Fitting a minibinder to outer membrane protein H.8

How does a small helical protein grip a surface made of loops and short helical stretches, where nonpolar side chains lie among charged groups and exposed backbone? Covering the nonpolar parts is generally favorable, but a polar group cut off from water needs a new partner. This is the problem posed by the plastocyanin-like domain of outer membrane protein H.8 from Neisseria meningitidis serogroup B.

The target sequence is: GNCAATVESNDNMQFNTKDIQVSKACKEFTITLKHTGTQPKASMGHNLVIAKAEDMDGVFKDGVGAADTDYVKPDDARVVAHTKLIGGGEEASLTLDPAKLADGEYKFACTFPGHGALMNGKVTLVD

The starting binder, 68 residues long, is: GPEENFDEMSLAELFRAVWRMMPRMPPKQRRRLMRAFIELVRENAGGDIEDFRRKLAKLIKRWAREQQ

This is the structural model for those sequences.
Amino acid sequence: GNCAATVESNDNMQFNTKDIQVSKACKEFTITLKHTGTQPKASMGHNLVIAKAEDMDGVFKDGVGAADTDYVKPDDARVVAHTKLIGGGEEASLTLDPAKLADGEYKFACTFPGHGALMNGKVTLVD
Amino acid sequence: GPEENFDEMSLAELFRAVWRMMPRMPPKQRRRLMRAFIELVRENAGGDIEDFRRKLAKLIKRWAREQQ
């Protein structure tokens, strides 16, 4: 089956989707984040970070001070997978085991400070 | 820097303006700005977007004056 997805982000602090569907038939699923804008990473950087919905507020809070690690706290056990932070014209990928999504409700978000309140959506495990 | 019309900026442009201002501030002022910015985002992100935009523009205008 299709074991990859592409998500776009832009200079208007938007992802192009509110739902990423991950097939549980895949041994490994790859999500590629593209930044279609032109703004630099330092002022409009985006990443894609996956965690349980109930954990995401904590992931945001602990990431604000973590500029040197892409605004994700080092070794944050709540984070299933994340991309590096990218600027306009760049792309980055993550891989994950779909089985890690089976135990709860998962979301994706950008953890650049302030972006997550507007840039988030569901990660849906499908057949 | 040059005087900008923050009232005409989109929400995303205002977010970028925060990050343009930060390196030019003393460390204590930067911490206050970041705290105020994050709190304003938390308080308004689920609400009316134009009201959120207006409040952010007002915050940024105040801090732009403080740089002078």

All structures and binding effects here are computed, not measured. Each mutant is made from the reference, the best design so far, and compared with it.

At the start, the binder's first helix presents Ala12, Phe15, Arg16 and Trp19 to the target. Ile38 and Val41 on its second helix meet target Pro113 and Gly114, and Ala45 in the following loop rests on target Ala117.

Is the R42Y mutant a stronger binder? Yes, it is predicted to be far stronger. On the binder's second helix, Arg42 only grazes target Lys61, whereas Tyr42 lies against target Phe60 and Ala117. An aromatic ring probably suits this nonpolar patch better than a positive charge beside a lysine does. This mutant becomes the reference.

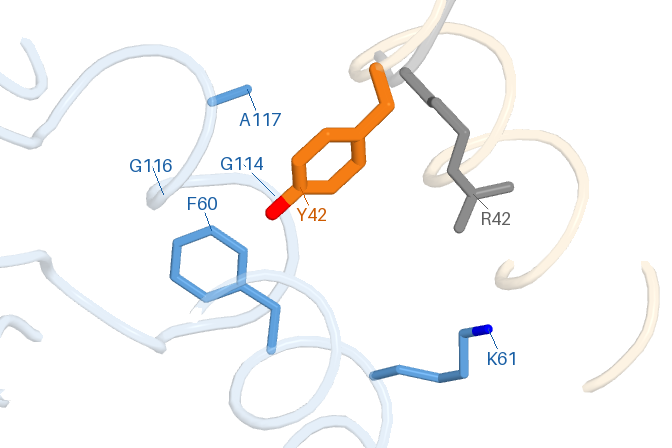
R42Y is shown with the old side chain in gray, the new one in orange, and target residues including Phe60, Lys61 and Ala117 in blue. Throughout, dashed lines are the polar contacts of just the one model drawn; a bond that most other predictions lack is treated as absent in the text.

True or false: A12V with R16E changes binding very little. False; predicted binding deteriorates sharply. In the reference, binder Ala12 touches target Asn12, and binder Arg16 lies along target Gln39 and Met44. The mutant cannot be placed reliably, so contacts do not reveal whether the added bulk or the reversed charge is responsible.

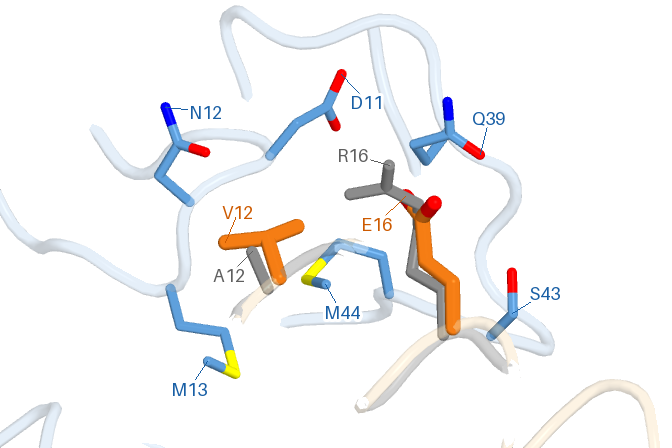
A12V and R16E are overlaid on the reference pose near target Asn12, Gln39 and Met44.

Does R16P strengthen or weaken the complex? It greatly weakens the modelled complex. Binder Pro16 keeps target Met44 but loses Gln39, and the binder shifts, giving up contacts with target His115, Pro113 and Phe60 while gaining others at Lys61 and Val64. Proline lacks a backbone amide hydrogen and may distort the first helix.

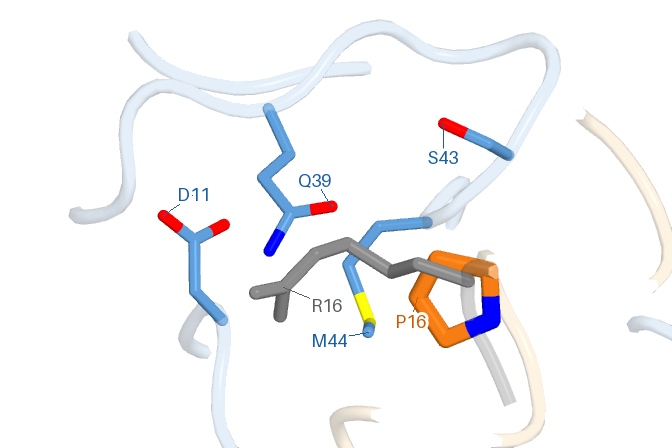
R16P appears beside target Asp11, Gln39, Ser43 and Met44.

In deciding which designs to keep, should we expect F37Y with Y42L to bind worse than the reference? Yes, it is expected to bind far worse. On the second helix, binder Phe37 hardly reaches target Pro113, while Tyr37 presses against it and hydrogen bonds to its backbone. Binder Leu42, however, trades target Phe60 and Ala117 for Lys61. A new hydrogen bond does not guarantee a net gain.

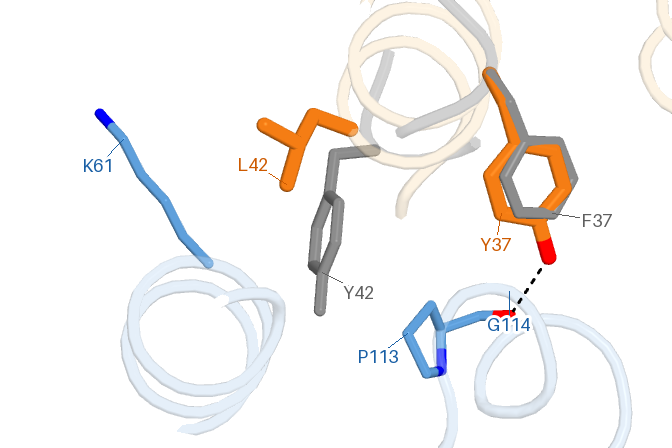
F37Y and Y42L are shown near target Lys61 and Pro113, with the old binder overlaid on the new pose.

Does W19A with I38L leave affinity intact? No, predicted affinity drops steeply. Binder Trp19 spans target Ser43, Phe112 and Pro113, while Ala19 scarcely reaches Ser43. Binder Leu38 retains the isoleucine's contact with target Pro113, although the pose shifts. Losing the broad indole ring is a plausible cause, but the edits are not tested separately.

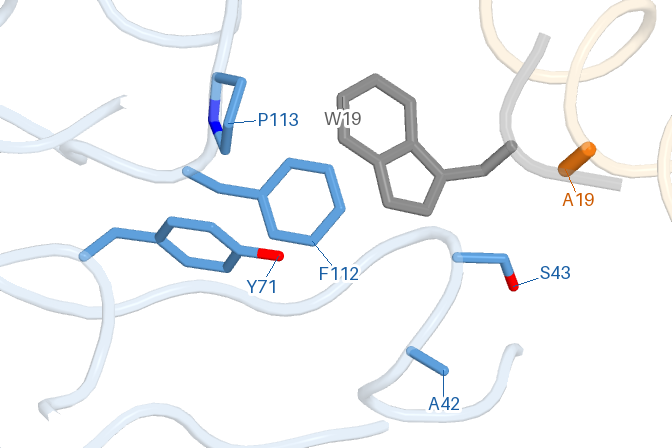
W19A is shown with target Ser43, Phe112 and Pro113.

Is the mutant carrying A12I and F15Y a stronger binder? No, it is predicted to be much weaker. Binder Ile12 adds target Met13 to the Asn12 contact. Binder Tyr15 keeps the phenylalanine's target partners, Met13, Gly114 and His115, and hydrogen bonds to the Gly114 backbone. These added contacts do not explain the loss.

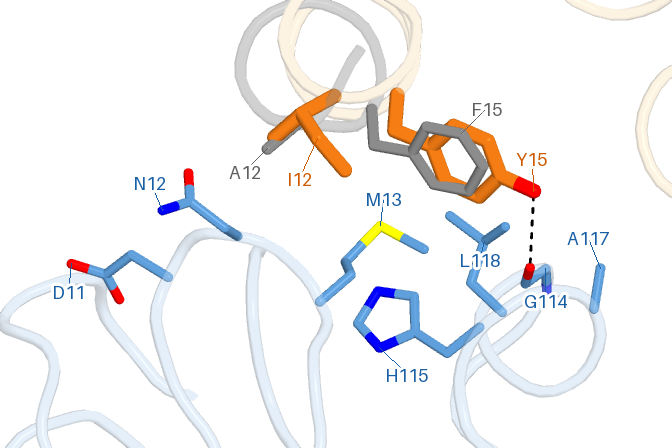
A12I and F15Y appear near target Asn12, Met13, Gly114 and His115.

True or false: V41R makes little difference to binding. False; computed binding is far poorer. Binder Val41 sits against target Gly114, and the arginine mutant has no dependable pose. Glycine allows a close approach, which may leave little room for a long, charged side chain.

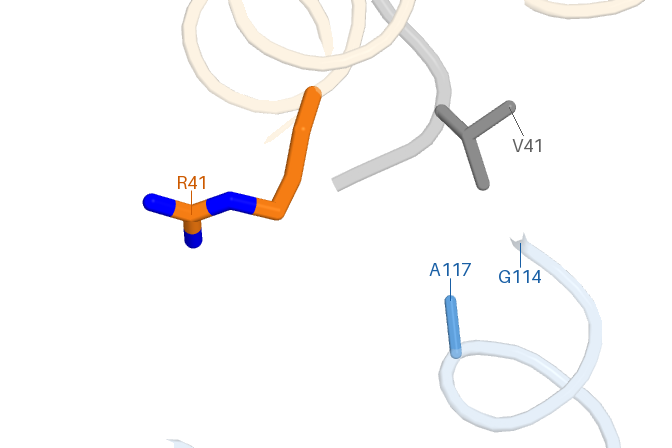
V41R is overlaid on the reference pose beside target Gly114 and Ala117.

Does Y42L alone strengthen or weaken the complex? It is predicted to weaken it greatly. Binder Leu42 again exchanges target Phe60 and Ala117 for Lys61, and binder Trp19 and Ile38 lose target Pro113. Gains elsewhere apparently do not compensate. Being nonpolar seems insufficient at this position, where tyrosine's size or flat ring may matter.

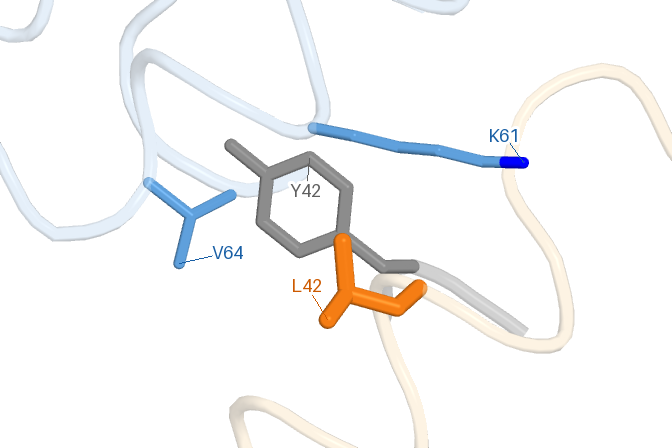
Y42L is shown near target Lys61 and Val64, with the old binder overlaid on the new pose.

Should the I38K mutant bind worse than the reference? Yes, the prediction is far worse. Binder residue 38 leaves target Pro113 for Val64, the pose shifts, and binder Tyr42 loses target Phe60 and Ala117. A charged group is probably poorly accommodated among these nonpolar neighbors.

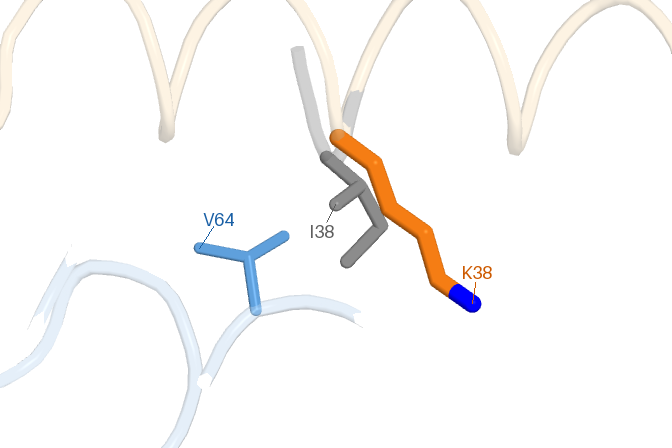
I38K is shown beside target Val64, with the old binder overlaid on the new pose.

Does F15Y with R16G leave affinity intact? No, computed affinity falls sharply. In the reference, binder Phe15 covers target Met13, Gly114 and His115, and binder Arg16 meets target Gln39 and Met44. The mutant's placement is uncertain. Glycine removes a side chain and may loosen the helix, but neither edit can be blamed alone.

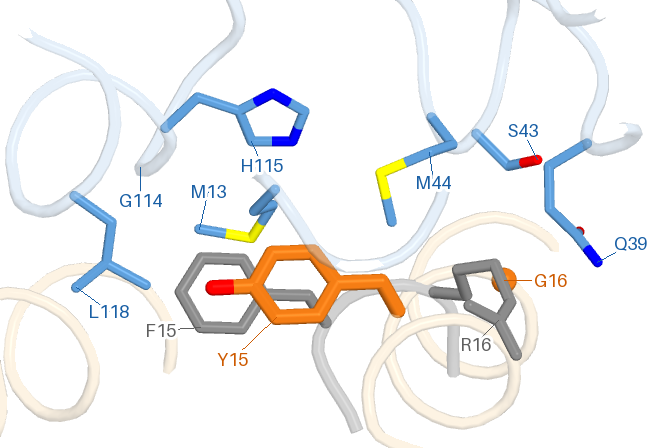
F15Y and R16G appear with target Met13, Gln39, Met44 and His115.

Is the mutant with L11I and A12N a stronger binder? No, it is expected to be far weaker. In the reference's first helix, Leu11 touches target Met13 and Ala12 touches target Asn12. Both replacements are less favorable in a helix, but without a trustworthy pose the cause remains open.

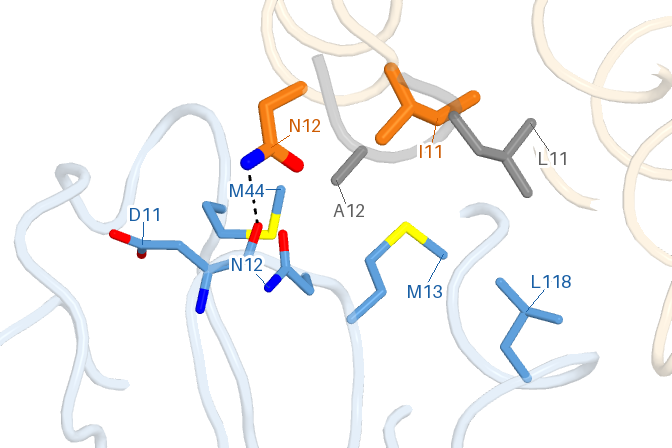
L11I and A12N are shown near target Asn12, Met13 and Leu118.

True or false: I38L with A45V changes binding very little. False; predicted binding improves. Binder Leu38 keeps target Pro113 and adds Val64, while binder residue 45 moves from target Ala117 to Asp57, Phe60 and Lys61. In the shifted pose, binder Leu11 reaches target Leu118 and binder Arg16 hydrogen bonds to target Asn12, although binder Tyr42 leaves target Phe60 and Ala117. Fuller coverage of the target helix bearing Phe60 may explain the gain. Both edits are carried forward with R42Y as the new reference.

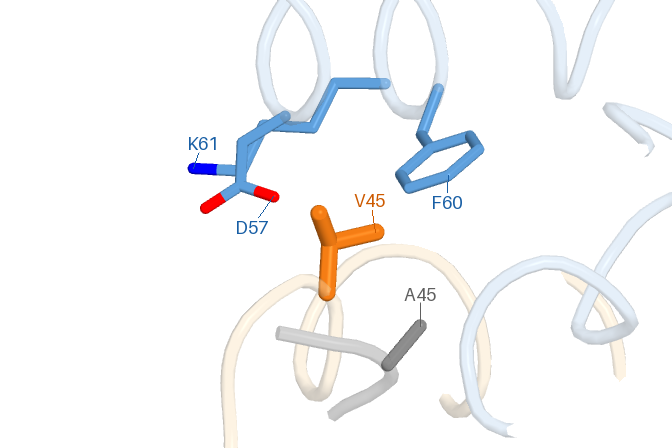
A45V is shown against target Asp57, Phe60 and Lys61, with the old binder overlaid on the new pose.

Does A12P strengthen or weaken the complex? It is predicted to do neither. Binder Pro12 keeps target Asn12 and Met13 and adds Leu118, while binder Arg16 loses target Met44. Proline is often tolerated near the start of a helix, which may apply here. The reference is unchanged.

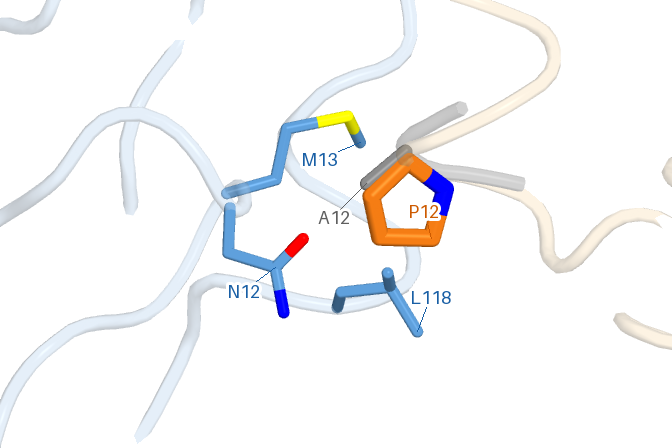
A12P appears beside target Asn12, Met13 and Leu118.

When choosing what to keep, should we expect L38Y with V41T to bind worse? Yes, its modelled binding is worse than the reference's. Binder Tyr38 keeps target Pro113 and hydrogen bonds to target Tyr71, but loses Val64. Binder Thr41 touches target Pro113 and Gly114, as valine does. Added polarity in this nonpolar region may be costly, though either edit could be responsible.

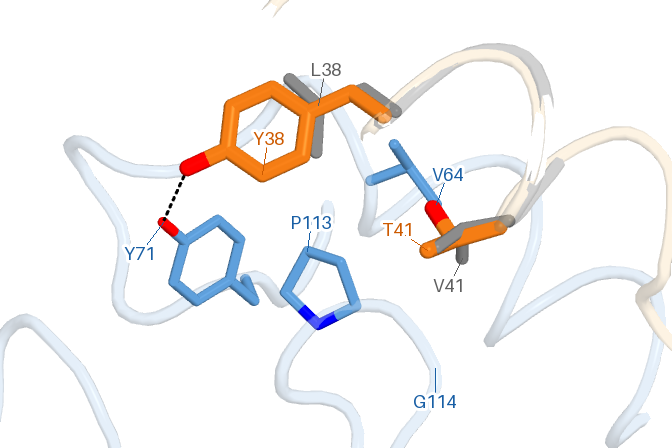
L38Y and V41T are shown with target Val64, Tyr71, Pro113 and Gly114.

Does V45N leave affinity intact? No, predicted affinity drops a long way. Binder Asn45 gives up target Asp57, Phe60 and Lys61 for Ala117, and binder Arg16 and Trp19 lose their hydrogen bonds to target Asn12 and Ser43. A polar amide probably cannot replace valine against the Phe60 ring.

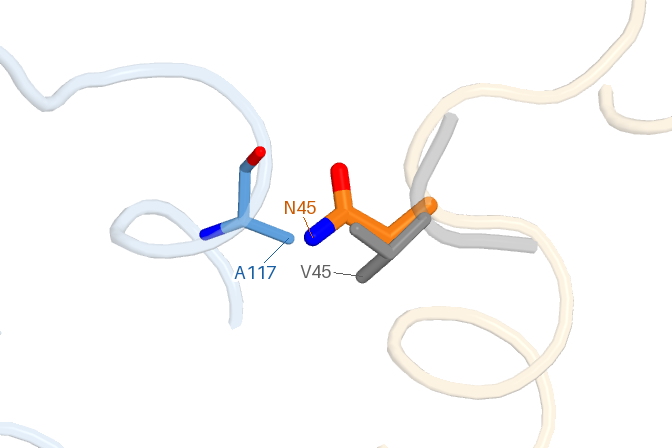
V45N is shown near target Ala117, with the old binder overlaid on the new pose.

Is the mutant combining A12P and F15Y a stronger binder? No, it is predicted to bind about as well, and it is not kept. Binder Pro12 again adds target Leu118. Binder Tyr15 retains the phenylalanine's contacts, adding target Phe112 and a hydrogen bond to the Pro113 backbone. Since A12P alone is also neutral, the hydroxyl seems to contribute little here.

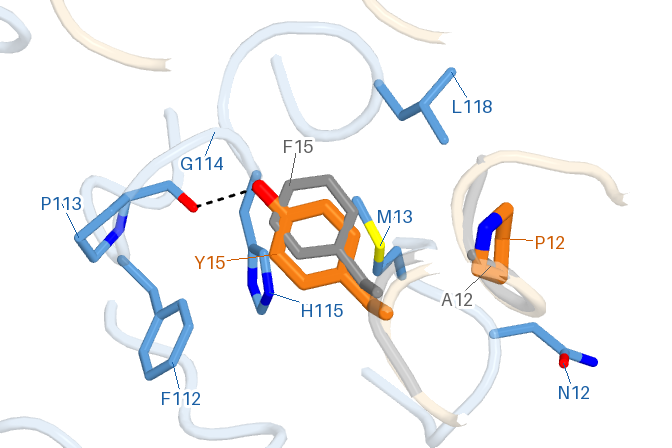
A12P and F15Y appear near target Met13, Phe112, Pro113 and Leu118.

True or false: on the present reference, R16P changes binding very little. False; modelled binding deteriorates severely. Binder Pro16 still touches target Met44 but lacks arginine's hydrogen bonds to target Asn12 and the Asp11 backbone. Lost reach and a strained helix would each fit both R16P results.

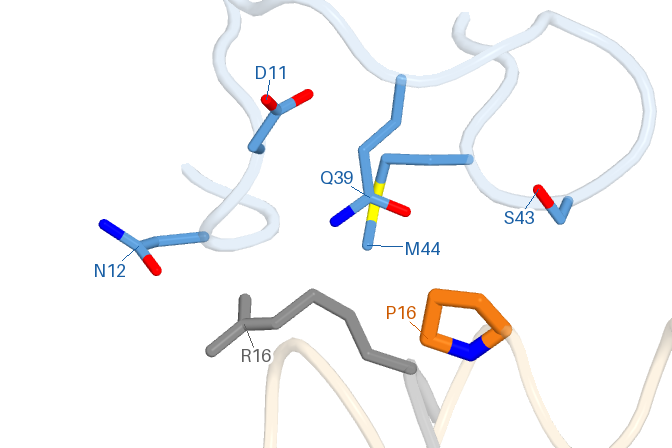
R16P is shown with target Asp11, Asn12 and Met44.

Does F15Y with I60L strengthen or weaken the complex? It weakens the computed complex. Binder Tyr15 keeps target Met13, Gly114 and His115 and hydrogen bonds to the Pro113 backbone. Binder residue 60, on the third helix, makes no lasting target contact before or after. Binder Arg16 loses target Met44, but that also happens in neutral mutants, so the contacts leave this result unexplained.

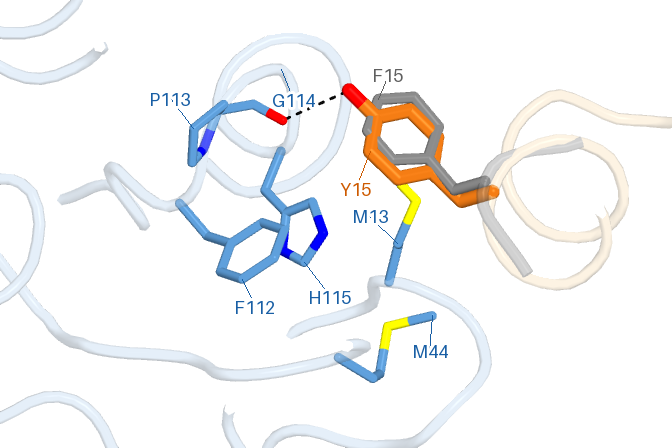
F15Y appears beside target Met13, Pro113, Gly114 and His115.

The best design overall carries I38L, R42Y and A45V and is predicted to bind far better than the start, with a confidently modelled interface.

Its sequence is: GPEENFDEMSLAELFRAVWRMMPRMPPKQRRRLMRAFLELVYENVGGDIEDFRRKLAKLIKRWAREQQ

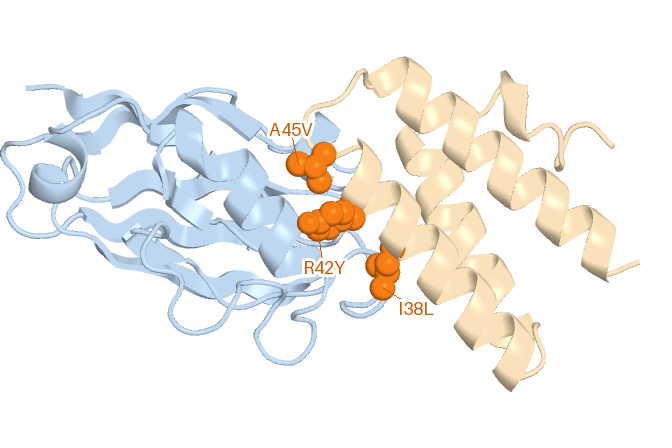
The whole final complex shows the target in pale blue and the binder in pale orange, with the side chains changed by I38L, R42Y and A45V as orange spheres.

The predictions favor a mostly nonpolar binder face with a few polar anchors. On the first helix, Phe15 covers target Met13, Gly114 and His115, Trp19 lays a large ring against target Ser43 and Phe112, and Arg16 donates hydrogen bonds to target Asp11 and Asn12. Binder Leu11 meets target Leu118, and position 12 accepts compact alanine or proline. Aliphatic side chains at binder positions 38, 41 and 45 cover target Val64, Pro113, Gly114 and Phe60. Tyrosine is the favored residue among those tried at binder position 42, although it finally rests on target Lys61. On the third helix, binder Ile49 and Phe52 add contacts with target Ala117, Leu118 and Gly114.

The predictions disfavor positive charge at binder positions 38 and 41, leucine at 42, asparagine at 45 and proline at 16. Paired edits also suggest caution about shrinking Trp19 or putting branched side chains at position 12. Extra hydrogen bonds from tyrosines at positions 15, 37 or 38 bring no predicted gain in any mutant tried, so preserving nonpolar packing looks the better priority.